Researcher: What are we starting from, and how does it sit?

The target, a bacterial DUF488 domain-containing protein: MIRIKRVYEAPAPDDGPRFLVDRLWPRGLKKEELQLAGWLKEVAPSDALRHWFGHDSAKWEEFCQRYYAELETNSVAWQPLLDMARRQSITLLCSAHDKEHNNAVALRLFLESRIDDGH

The starting minibinder: SELERLEFKLIDLQNELRNATGDLEEAVREGSPGAMILARLLRKIIREVRTDIRETKAQIAAQ

Modeller: Two binder helices meet a site made largely of loops. The first runs past the target's His51, His55 and His97, with acidic side chains pairing with its Arg50, Arg27, Arg6 and Lys99. The second lies against the target's Tyr8 and Arg27. All structures and outcomes here come from computed predictions, not affinity measurements.

Researcher: What happens on changing the binder's phenylalanine 8 to lysine, asparagine 19 to glycine and aspartate 23 to glutamine together?

Modeller: The modelled interface deteriorates sharply, leaving no reliable placement for the binder. Phe8 lay against the target's His51, Asn19 hydrogen-bonded to its His55 and His97, and Asp23 engaged its Arg6 and His97. No single change can be blamed.

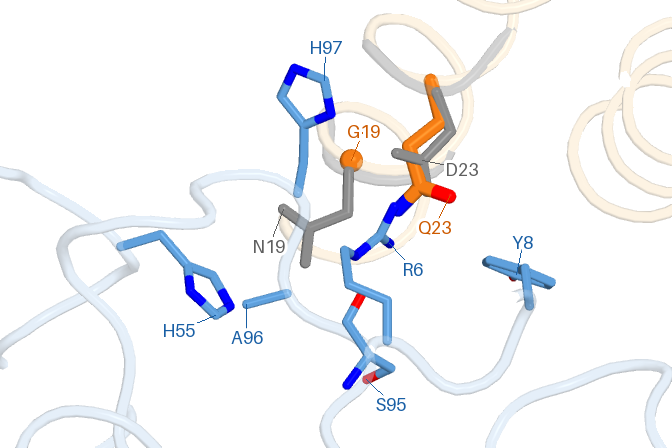
Aspartate 23 to glutamine and asparagine 19 to glycine, overlaid on the earlier pose near the target's Arg6, His55 and His97, with old side chains gray, new ones orange and target residues blue. The close-ups each come from a single predicted structure, whose polar contacts are dashed; the description keeps to bonds found in a majority of the models.

Researcher: What about glutamate 16 to tyrosine?

Modeller: That is expected to reduce affinity. Tyrosine still rests against the target's Arg27 and hydrogen-bonds to its backbone, but the salt bridge disappears. A neutral ring probably cannot replace that charge pairing.

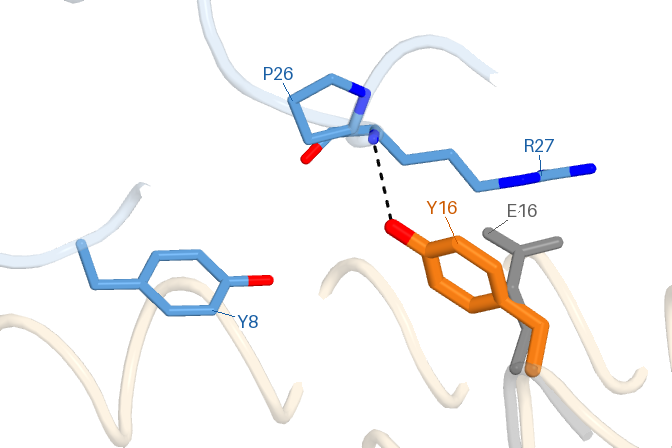
Glutamate 16 to tyrosine, near the target's Tyr8, Pro26 and Arg27.

Researcher: And phenylalanine 8 to asparagine?

Modeller: This variant is superior by the score and becomes the running best. Both side chains touch the target's His51, so the contacts don't explain the gain, though an aromatic ring is evidently unnecessary here.

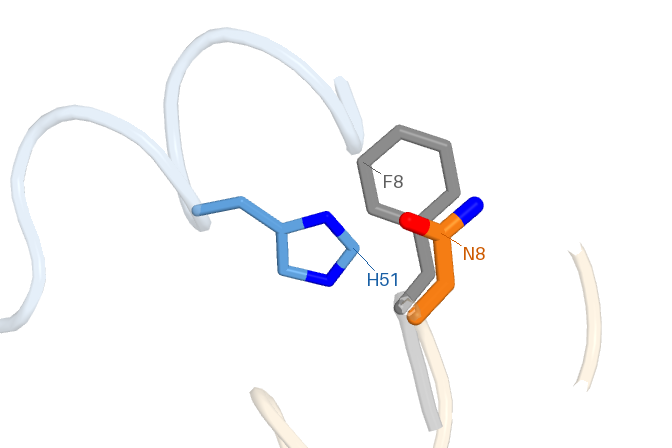
Phenylalanine 8 to asparagine, beside the target's His51.

Researcher: Then asparagine 8 to lysine?

Modeller: It is inferior by the score, so Asn8 stays. Lysine keeps the contact with the target's His51. Its positive charge may be unwelcome near the target's Arg50, but that is conjecture.

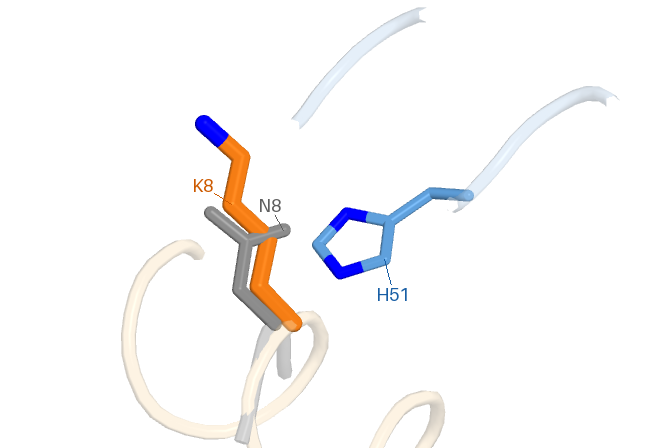
Asparagine 8 to lysine, beside the target's His51.

Researcher: How does aspartate 12 to glutamate fare?

Modeller: It is expected to reduce affinity greatly. Glutamate preserves the salt bridge to the target's Arg50 and the hydrogen bond to its His51, but loses contact with its Leu24 and approaches its negatively charged Asp47. The extra carbon seems to misplace the charge.

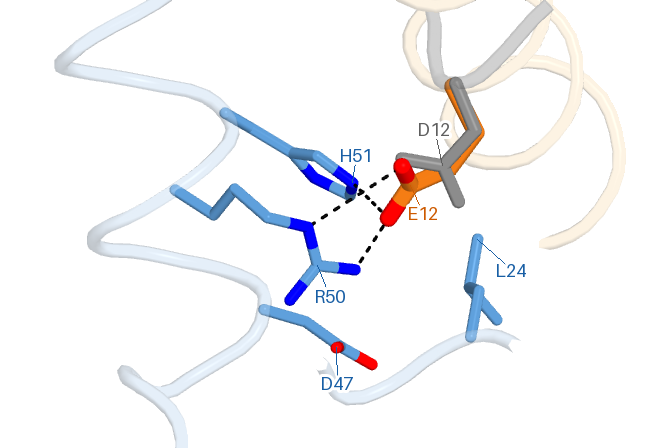
Aspartate 12 to glutamate, among the target's Leu24, Asp47, Arg50 and His51.

Researcher: Aspartate 52 to glycine?

Modeller: The score is about level, and the running best stands. A salt bridge to the target's Arg27 vanishes, apparently at little cost, perhaps because the binder's Glu16 also pairs with that arginine.

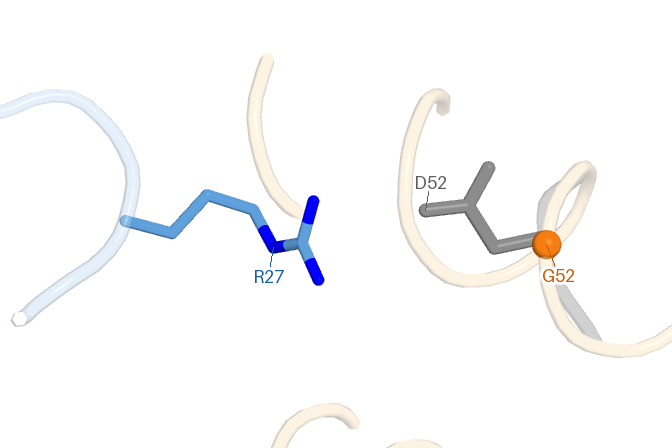
Aspartate 52 to glycine, near the target's Arg27.

Researcher: What does glutamate 16 to methionine do?

Modeller: The modelled interface deteriorates severely, and the binder has no dependable pose. Methionine, like tyrosine, cannot form a salt bridge with the target's Arg27, which suggests this charge matters more than the one on the binder's Asp52.

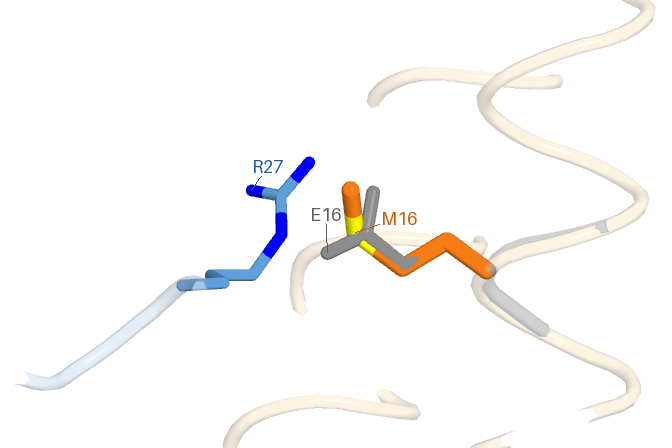
Glutamate 16 to methionine, overlaid on the earlier pose beside the target's Arg27.

Researcher: Suppose we change leucine 38 to phenylalanine, leucine 41 to phenylalanine and isoleucine 45 to methionine.

Modeller: The combination is expected to enhance affinity, and all three enter the running best. Both rings lie against the target's Tyr8, as the leucines did, and Phe41 also reaches its Gly28. Met45 keeps the contact with its Arg27. Larger side chains may fill this surface better, though this variant cannot apportion credit.

The first helix's contacts shift too. Asn19 trades its hydrogen bond with the target's His55 for one with the Ser95 backbone, and Glu26 leaves the target's Lys99 for His97.

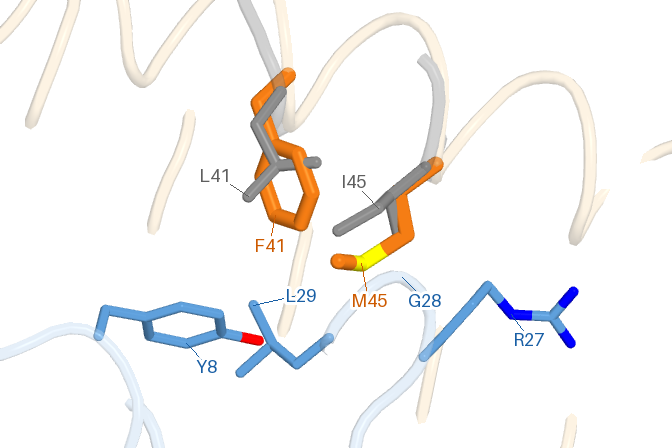
Leucine 41 to phenylalanine and isoleucine 45 to methionine, by the target's Tyr8, Arg27, Gly28 and Leu29.

Researcher: And taking phenylalanine 38 back to leucine, alone?

Modeller: The modelled interface deteriorates, so Phe38 stays. Leucine still touches the target's Tyr8, while the binder's Asn19 and Glu26 return to their former partners. The ring therefore contributes in this setting, possibly by influencing how the whole binder sits.

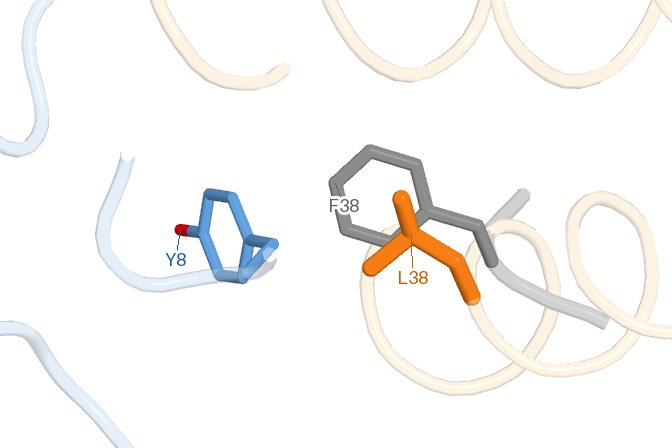
Phenylalanine 38 to leucine, beside the target's Tyr8.

Researcher: What about asparagine 15 to leucine?

Modeller: The modelled interface improves, giving a new running best. Asparagine only grazed the target's Arg50, Gly54 and His55, whereas leucine nestles against its His51, Gly54 and His55. Histidine rings and an exposed glycine offer surfaces that plausibly suit a nonpolar side chain.

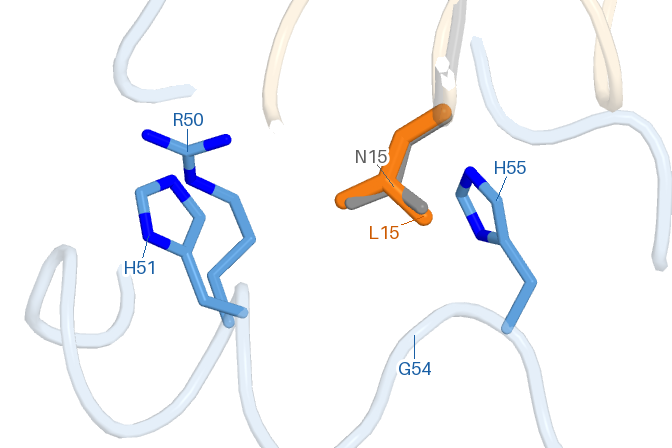
Asparagine 15 to leucine, near the target's Arg50, His51, Gly54 and His55.

Researcher: Glycine 22 to valine?

Modeller: Predicted affinity is essentially unchanged, so glycine remains. Valine turns a glancing contact with the target's His97 into real packing, but an added contact need not bring a gain.

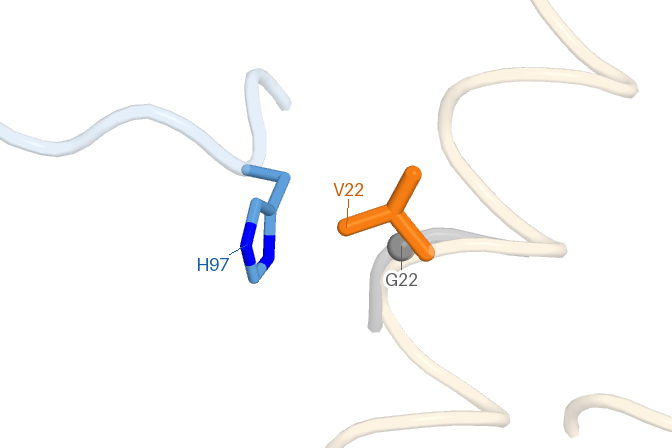
Glycine 22 to valine, beside the target's His97.

Researcher: How about aspartate 12 to glutamine?

Modeller: By the score it is far inferior. The hydrogen bond to the target's His51 survives, but the Arg50 salt bridge and Leu24 contact go. Taken with glutamate, this suggests the site needs both aspartate's charge and its short reach.

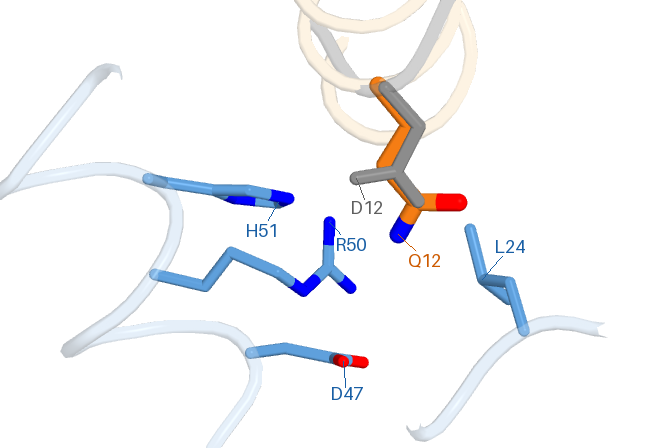
Aspartate 12 to glutamine, among the target's Leu24, Asp47, Arg50 and His51.

Researcher: Phenylalanine 41 to tyrosine?

Modeller: The modelled interface holds about steady, and Phe41 is kept. Tyrosine stays against the target's Tyr8, exchanging the Gly28 contact for a hydrogen bond to the Arg27 backbone. Either ring seems to serve.

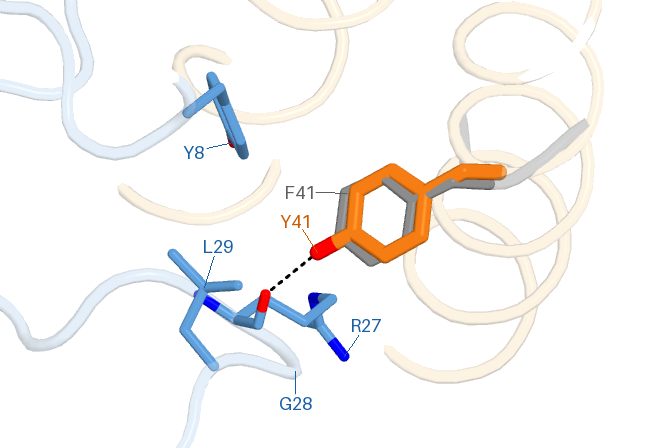
Phenylalanine 41 to tyrosine, by the target's Tyr8, Arg27, Gly28 and Leu29.

Researcher: And glycine 22 to asparagine?

Modeller: It makes little difference to the score and is not carried forward. Like valine, asparagine adds packing against the target's His97, so polarity appears to matter little here.

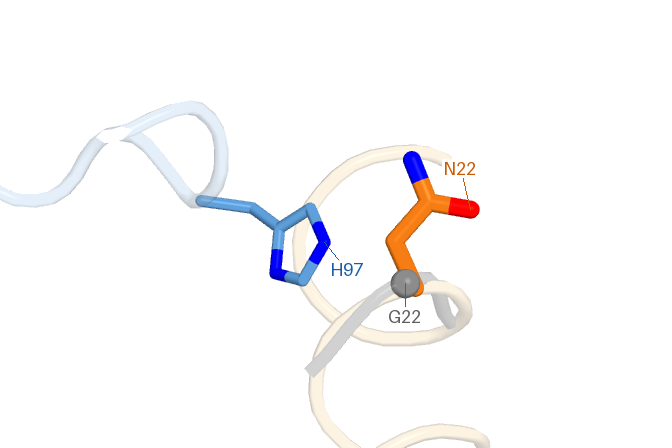
Glycine 22 to asparagine, beside the target's His97.

Researcher: What follows from phenylalanine 41 to leucine, methionine 45 to glutamine and valine 49 to lysine together?

Modeller: They are expected to reduce affinity substantially. Leu41 loses hold of the target's Tyr8 and Gly28, while Gln45 and Lys49 merely brush its Arg27. Even the binder's unchanged Glu16 loses its salt bridge to that arginine. Reduced nonpolar packing and a nearby positive charge could both contribute, but their effects cannot be separated.

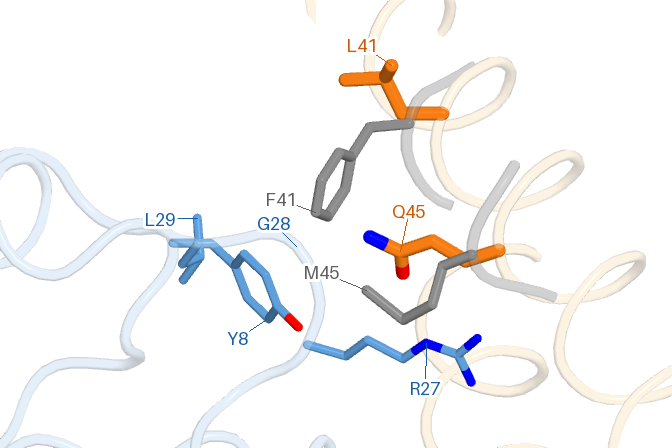
Phenylalanine 41 to leucine and methionine 45 to glutamine, by the target's Tyr8, Arg27, Gly28 and Leu29.

Researcher: Arginine 18 to lysine?

Modeller: The two are comparable by the score, and Arg18 stays. Both hydrogen-bond to the backbone of the target's Gly54, and lysine also touches its His55. Either long, basic side chain seems adequate.

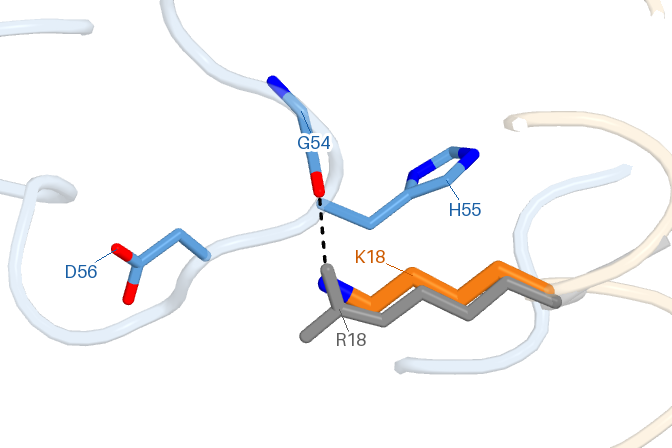
Arginine 18 to lysine, near the target's Gly54, His55 and Asp56.

Researcher: Which design comes out best overall?

Modeller: The one carrying Asn8, Leu15, Phe38, Phe41 and Met45. It is far superior to the start by the score, and its interface is predicted with confidence.

Its sequence: SELERLENKLIDLQLELRNATGDLEEAVREGSPGAMIFARFLRKMIREVRTDIRETKAQIAAQ

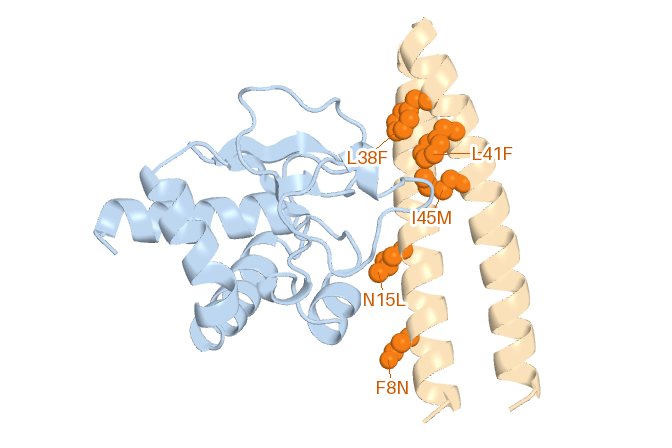
The final complex, with the target pale blue, the binder pale orange and side chains that differ from the start as orange spheres.

Researcher: So what does this target want from a binder?

Modeller: On the first helix, the predictions favor precisely placed acids: Asp12 facing the target's Arg50 and His51, and Glu16 facing its Arg27. They prefer leucine at binder position 15, against the target's His51 and His55, and asparagine at position 8. The binder's Asn19 and Asp23 supply polar contacts around the target's His97 and Arg6, though neither is tested alone.

On the second helix, they favor aromatic rings at 38 and 41 against the target's Tyr8, with nonpolar Met45 and Val49 along its Arg27, although the evidence for those two comes only from combined changes. Binder positions 18, 22 and 52 tolerate the changes tried.

The predictions argue against lengthening or neutralizing the binder's Asp12, removing the charge from Glu16, placing lysine at 8, or making the second helix's contact face less bulky and more polar.